Engineer: The target is a chalcone isomerase family protein from Gammaproteobacteria: MALLILTTARAYASPTEQLEPVGSTTLKVMFWTIYDSTLYTNNGEYQGIEPGLALRINYRRNIKRAQLISATRDQWQELDVYDPSFSESWLQELEALLPNIKRGDSITLLIEGDMSATFFHNEKPLGRLRDARFTESFLAIWLAENSAYPKLRNQLLGLN

The starting binder is this nanobody: QVQLVESGGGLVQAGGSLRLSCAASGRTSGIAATGWFRQAPGKEREFVAVVTKLFGLLDYAHSVKGRFTISRDNAKNTVYLQMNSLKPEDTAVYYCAVDLLIKGDDFELYWGQGTQVTVSS

Computed backbone of the complex, before any changes:
Amino acid sequence: MALLILTTARAYASPTEQLEPVGSTTLKVMFWTIYDSTLYTNNGEYQGIEPGLALRINYRRNIKRAQLISATRDQWQELDVYDPSFSESWLQELEALLPNIKRGDSITLLIEGDMSATFFHNEKPLGRLRDARFTESFLAIWLAENSAYPKLRNQLLGLN
Amino acid sequence: QVQLVESGGGLVQAGGSLRLSCAASGRTSGIAATGWFRQAPGKEREFVAVVTKLFGLLDYAHSVKGRFTISRDNAKNTVYLQMNSLKPEDTAVYYCAVDLLIKGDDFELYWGQGTQVTVSS
């Protein structure tokens, strides 16, 4: 009697399914919507960068990988959190991890219990960066108090 | 509160190249994006290319993809449009525009005066 073994692809749970939305914002530049973004936490309140926080970005435009990396470097420099001791190594890890973005794609970052950051593309895990300093520096792009875009930040934080 | 000075237009034969410049002065730290647009006689102004400072957008109109390249020089507060393999259909007034962050996170769009590009056959 031959045993039939069925291999099923595991359905991967949405990284935000068990989280509560805090706030949402839309990034527009000139005449184009670039992305919509939503911040999630365990209880729907922002209490700092902590495990269970997730940021989901729904892109409305194609964005090349190189543009994501260049924008990240430029934003870290603008926020004065760029450090040549760490930042270029983190950018290399991001470049190996991130895809070219197609219109309609989502990228989600979830903070894990050890403060590492897990990235998802269209709900599929891409990889994990195991450095709390990376997690704080990367989320500073949206959440730092010195943001050049405090209205966008307040909308993500539910502060309006 | 930002001034845009365009340069580099002119007359060129088909197949030739031109490099347009958009030099910004004034409140340049608030510029979030710079774009090139063009208007041919009797036609509406159309998008050509855009680059953002902080948000990862770099894009082109389909008609110029592969021929035109937009780039930034942050040290000079200048954005360039390198136009290669020019065609008579590229004849237009070319406008630089910036999206300037103003009070309250609102954006305001500023336009240059335009520079003429004429491509002869």

Analyst: All structures and binding effects here are computed predictions, with no experimental measurements behind them.

Engineer: The first candidate has F55Y and G56T in CDR2. F55 rests on target L27, V29 and Y149, while G56 grazes I63, Q67 and A71. What happens?

Analyst: Predicted binding is weaker, so the starting design remains the baseline. Y55 trades those partners for target A71, and T56 makes only glancing contact. Either mutation could be displacing the ring.

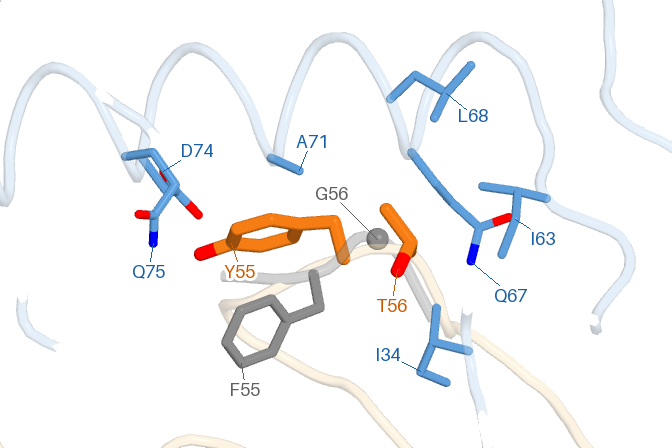
F55Y and G56T, old side chains gray and new orange, with target I34, Q67 and A71 in blue. Only one of the repeated predictions is pictured each time, with dashes for its possible hydrogen bonds; only those that persist from model to model count as bonds in the text.

Engineer: What about L101M and L109F in CDR3? L101 touches target Y149, and L109 touches M30 and F31.

Analyst: The pair comes out behind in the prediction. M101 keeps its partner, but F109 loses target F31, and binder D106 and F107 lose target K151 and Y149. The loop may accommodate the new shapes poorly.

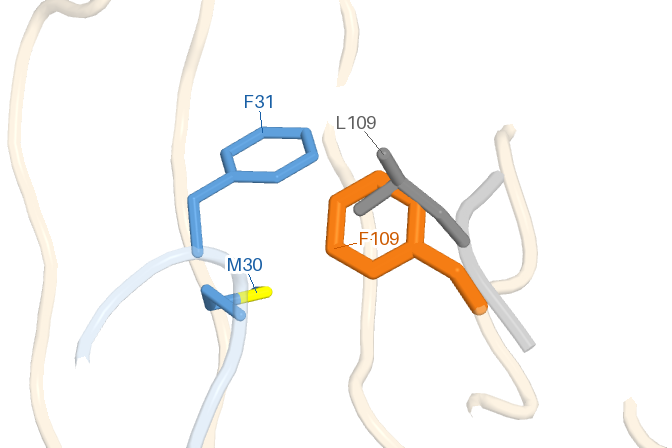
L109F beside target M30 and F31.

Engineer: Suppose L109F comes with A97S, at a CDR3 alanine that brushes target M30?

Analyst: That is predicted to be very damaging. No reliable binding arrangement emerges, so contacts cannot explain it.

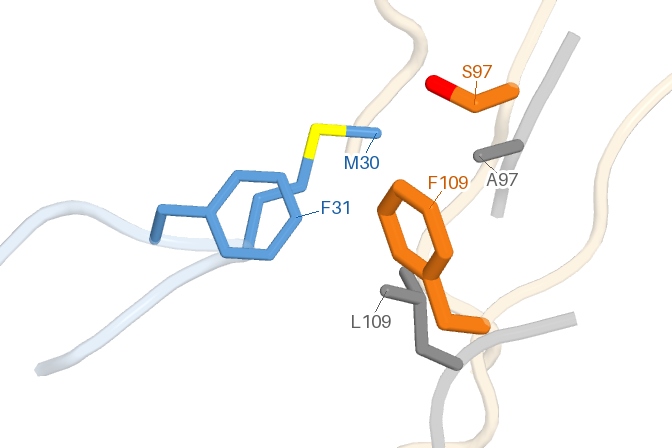
L109F and A97S with target M30 and F31.

Engineer: Take S29D in CDR1 with D99L, I102T and D106R in CDR3. D99 touches target M30 and hydrogen-bonds to its backbone, D106 forms a salt bridge with target K151, and the others lack steady partners.

Analyst: Predicted binding weakens. L99 still touches target M30, but the hydrogen bond and salt bridge disappear, and the binder shifts, taking framework F37 and F47 off the target. Arginine plausibly suits the nearby lysine poorly.

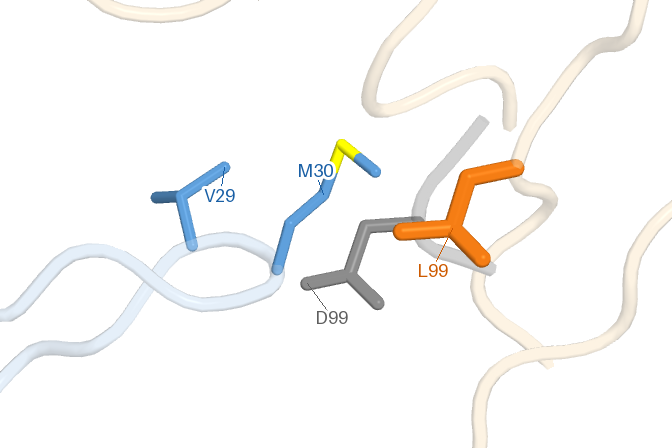
D99L beside target V29 and M30.

Engineer: How do L101K and D105I fare in CDR3? L101 lies against target Y149, while D105 contacts P150 and K151, bonding to the latter's backbone.

Analyst: They are predicted to be advantageous and enter the baseline. K101 keeps target Y149 and hydrogen-bonds to the K28 backbone, while I105 has no steady partner. Lysine may fit because it combines a greasy stem with a polar tip, though CDR2 contacts also rearrange and neither mutation is isolated.

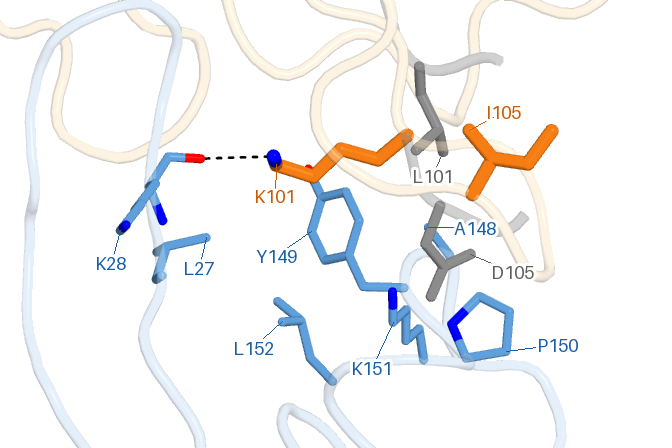
L101K and D105I with target K28, Y149, P150 and K151.

Engineer: And F55Y alone? F55 now sits among target I34, Y35, Y59, I63, Q67, L68 and A71, with a backbone hydrogen bond to Q67.

Analyst: Predicted binding is stronger, and Y55 joins the baseline. The contacts are unchanged, so they don't explain the gain. Perhaps the hydroxyl suits this pocket's partly polar lining.

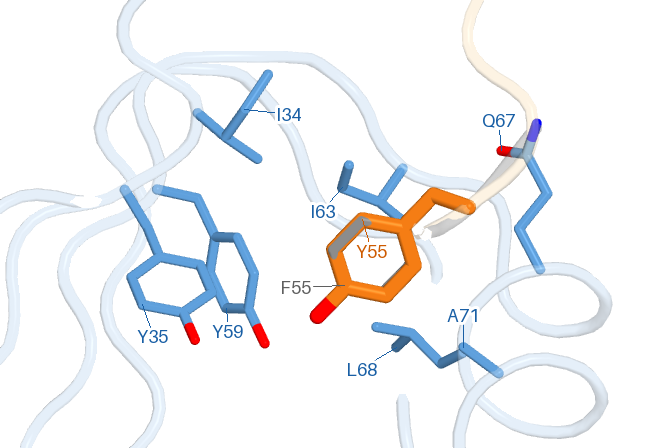
F55Y among target Y35, Y59, I63 and Q67.

Engineer: What does Y55W do in that same pocket?

Analyst: It falls far behind in the prediction. W55 retains only target Y35 from the pocket and meets L27 and W142 instead. The double ring is probably too bulky to sit as tyrosine does.

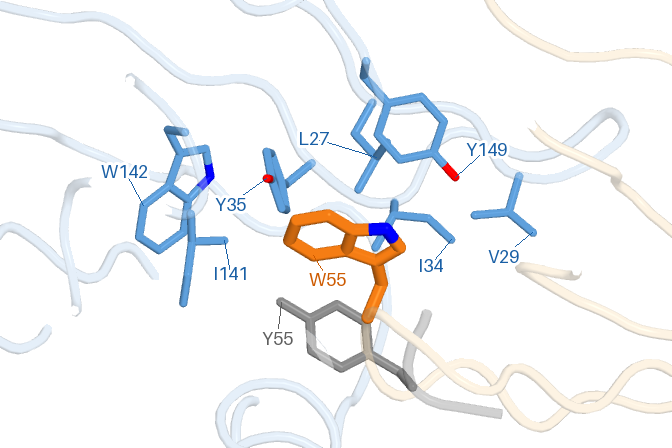
Y55W with target L27, Y35 and W142.

Engineer: Consider Y55F in the pocket plus D99G, at the aspartate bonded to target M30.

Analyst: Predicted binding is much weaker. F55 holds only target Y35, L68 and A71, and G99 hardly reaches M30. Undoing the tyrosine probably costs something, and glycine may leave a gap.

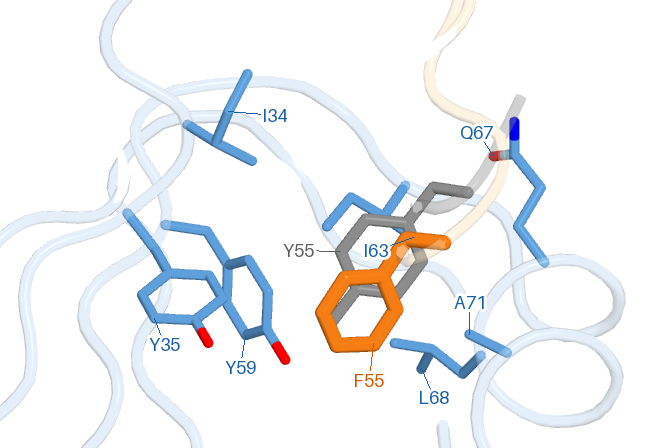
Y55F among target Y35, L68 and A71.

Engineer: What about D99I at that M30 contact, with L58T in CDR2, where leucine skims target R61?

Analyst: This candidate is predicted to be highly damaging. I99 touches target M30 without the hydrogen bond, T58 has no steady partner, and the binder shifts, with Y55 losing target Y59. The cost cannot be assigned to either mutation alone.

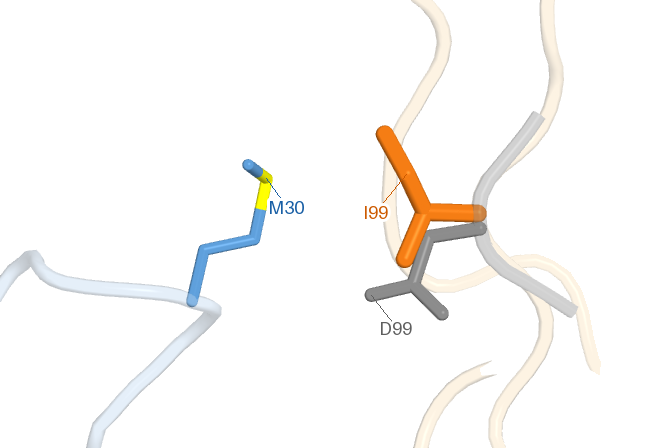
D99I near target M30, with the old binder laid onto the new pose.

Engineer: Next are K101D and F107E in CDR3. K101 engages target K28 and Y149, and F107 now lies on M30 and F31.

Analyst: They are predicted to be tolerated, with little change, and the baseline stays. Neither acidic residue holds a steady contact, and binder L54 loses target Q75. The contacts don't explain why this costs so little.

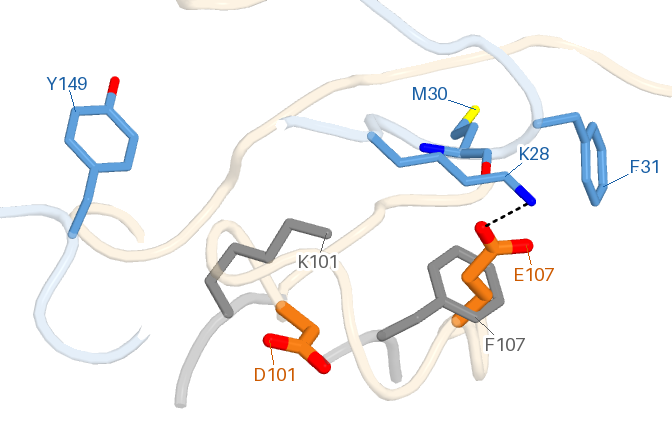
K101D and F107E with target K28, M30, F31 and Y149.

Engineer: And Y55R, L58S, D59N and L109R together? Y55 fills the pocket, L58 skims target R61, D59 in CDR2 touches target W32, and L109 touches target M30.

Analyst: They come out far behind in the prediction, with no dependable placement of the binder. Putting charges against largely hydrophobic surfaces is a possible cause.

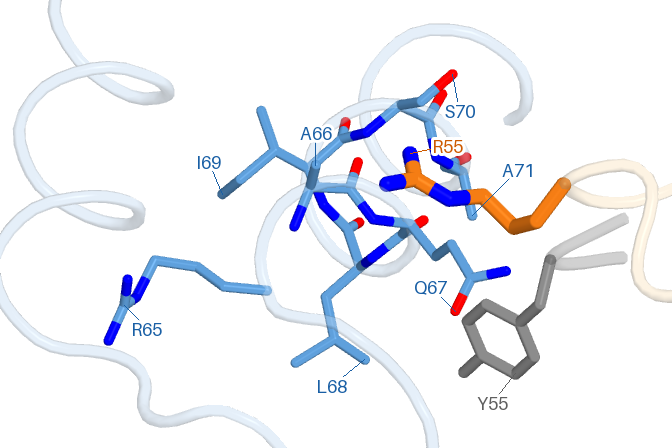
Y55R near target Q67, L68 and A71, with the variant laid onto the earlier design's pose.

Engineer: How about G56S and I105D? G56 only grazes target Q67, as I105 does target K151.

Analyst: Predicted binding strengthens, making this the baseline. S56 forms a backbone hydrogen bond with target Q67. The restored D105 nestles against target Y149, P150 and K151 and bonds to the K151 and L152 backbone. Aspartate likely suits the exposed amides where that helix begins, although either mutation could supply the gain.

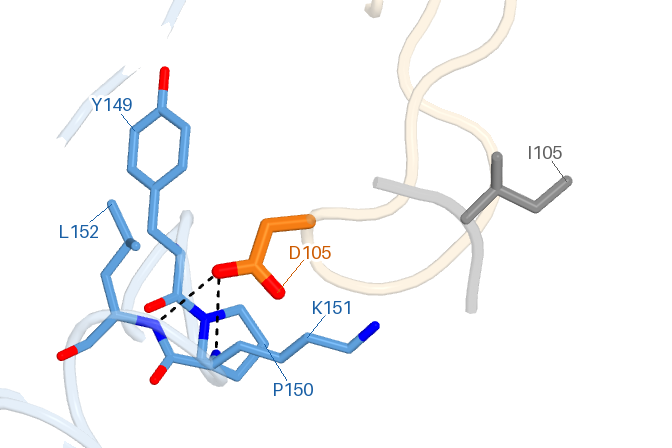
I105D with target Y149 through L152, the old binder laid onto the new pose.

Engineer: Now take T34M in CDR1, T52I in CDR2, D99I and F107Q. T34 has no steady partner, while T52, D99 and F107 contact target V29, M30 and Y149, respectively.

Analyst: The set comes out ahead in the prediction and is carried forward. I52 covers target V29, W32 and I34, and I99 covers V29, M30 and W32. Q107 touches target V29 and bonds to the K28 and M30 backbone, while binder M34 makes no steady contact. Glutamine may take over the backbone bonding of D99, freeing that position to be hydrophobic. That could explain why D99I fares differently here.

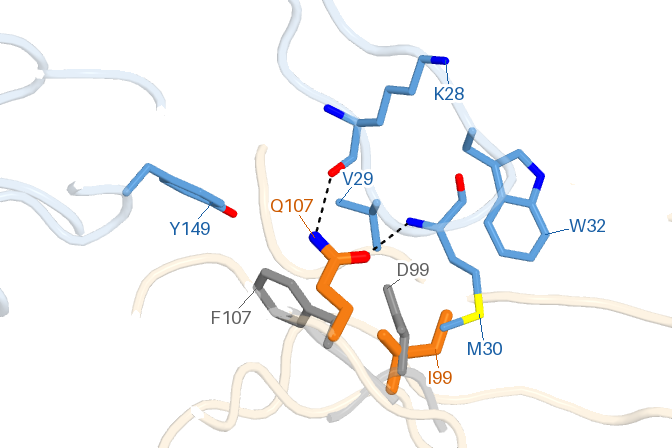
D99I and F107Q with target K28, V29, M30 and W32.

Engineer: What of K53N in CDR2? The lysine forms a salt bridge with target E78.

Analyst: Predicted binding is about the same, and the baseline keeps K53. N53 has no steady partner, suggesting that the bridge contributes little.

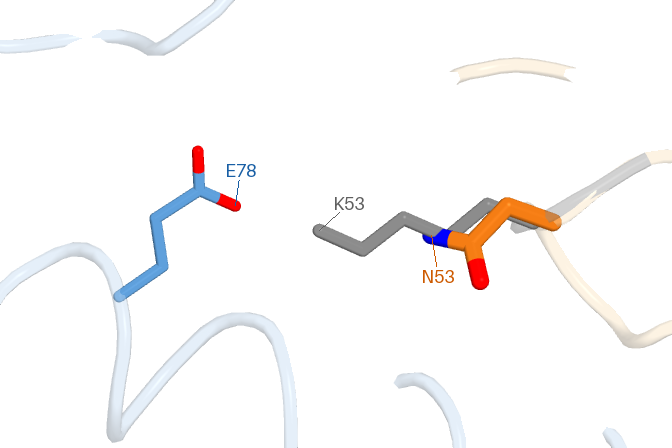
K53N beside target E78.

Engineer: Consider I52L, L57E, G104N and L109R. I52 covers target V29, W32 and I34, and L57 in CDR2 touches I34 and R61. In CDR3, G104 brushes target A148 and P150, and L109 meets M30.

Analyst: The combination is predicted to be severely damaging. E57 gains a salt bridge with target R61, but both it and L52 lose I34. N104 makes only light contact, and R109 stays on target M30. Binder Y55 and S56 lose their backbone bonds to target Q67, so a disturbed CDR2 may outweigh the new charge pair.

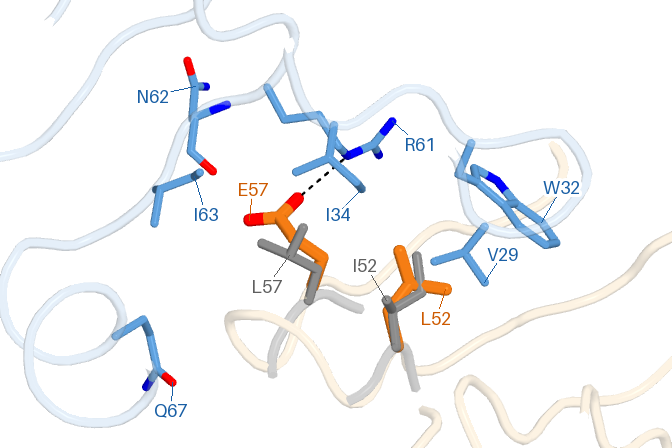
L57E and I52L with target V29, W32, I34 and R61.

Engineer: And A33Y in CDR1 with Q107W? A33 just reaches target V29, while Q107 touches V29 and bonds to the K28 and M30 backbone.

Analyst: Predicted binding is far weaker. Both rings touch target V29, and Y33 adds W32, but the glutamine's hydrogen bonds vanish and binder L109 leaves target M30. Added bulk apparently cannot replace those interactions.

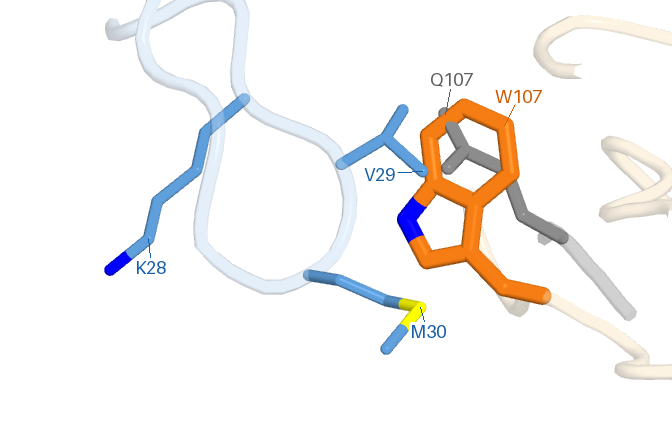
Q107W with target K28, V29 and M30.

Engineer: What happens with G104D and L109I, at the glycine near target A148 and P150 and the leucine on M30?

Analyst: They come out level in the prediction and are not kept. D104 contacts target K151 with a backbone hydrogen bond, and I109 reaches both M30 and F31. The extra contacts bring no evident benefit.

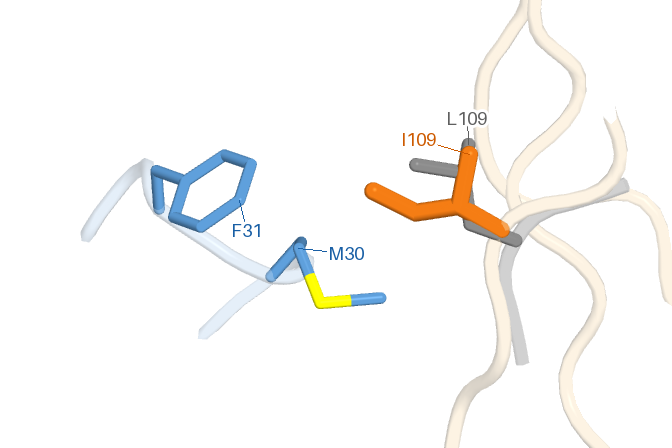
L109I beside target M30 and F31.

Engineer: How about Y55W with S56R? Y55 occupies the pocket, and both residues make backbone bonds with target Q67.

Analyst: That is predicted to be very damaging. Both bonds disappear, though R56 forms a salt bridge with target D74. W55 touches target Y35, L68, A71 and W142 but loses the rest of the pocket, again suggesting an oversized ring.

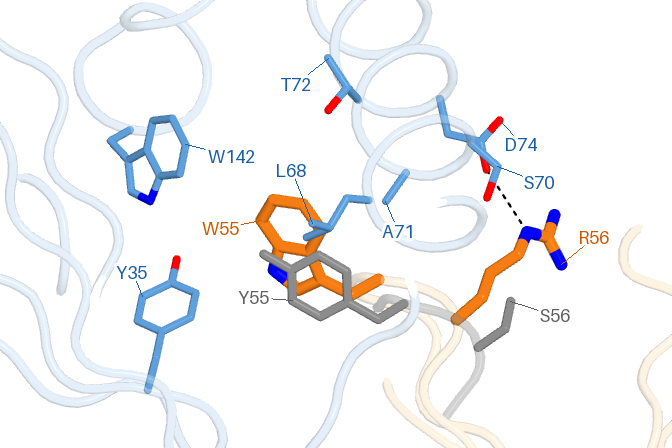
Y55W and S56R with target Y35, L68, A71, D74 and W142.

Engineer: Which design is best overall?

Analyst: The one carrying T34M, T52I, F55Y, G56S, D99I, L101K and F107Q, with D105 restored. Its predicted binding is far stronger than the starting design's, and its interface is modelled with confidence: QVQLVESGGGLVQAGGSLRLSCAASGRTSGIAAMGWFRQAPGKEREFVAVVIKLYSLLDYAHSVKGRFTISRDNAKNTVYLQMNSLKPEDTAVYYCAVILKIKGDDQELYWGQGTQVTVSS

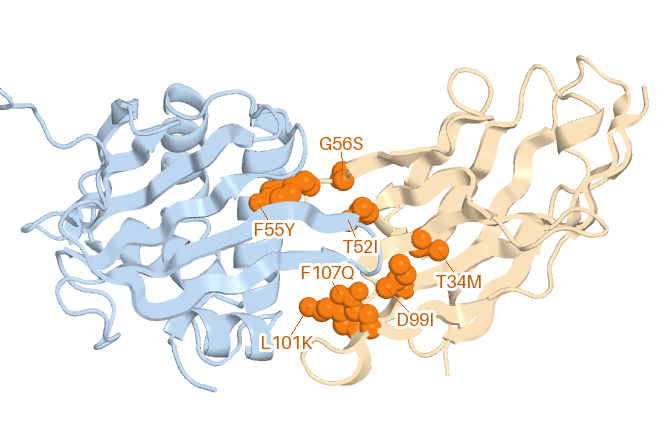
The final complex, target pale blue and binder pale orange, with side chains that differ from the start as orange spheres.

Engineer: What does this target want from a binder?

Analyst: The predictions favor tyrosine at binder position 55, in the pocket around target Y35, Y59 and L68. This is the only gain traced to a single mutation. Beside it they favor a small residue such as S56, with backbone bonding to target Q67.

Evidence from combined mutations favors hydrophobic side chains across target V29, M30, W32 and I34, supplied by binder I52, I99, L57 and L109 with F47 and V50. Exposed target backbone appears to want polar partners: binder Q107 for K28 and M30, K101 for A148, and D105 for K151 and L152. The salt bridge from binder K53 seems dispensable.

The predictions disfavor tryptophan at 55, combinations that put arginine at 55 or 109, and those that leave the target M30 backbone without a hydrogen-bond partner. They also weigh against gaining a salt bridge at the expense of CDR2's fit around target I34 and Q67.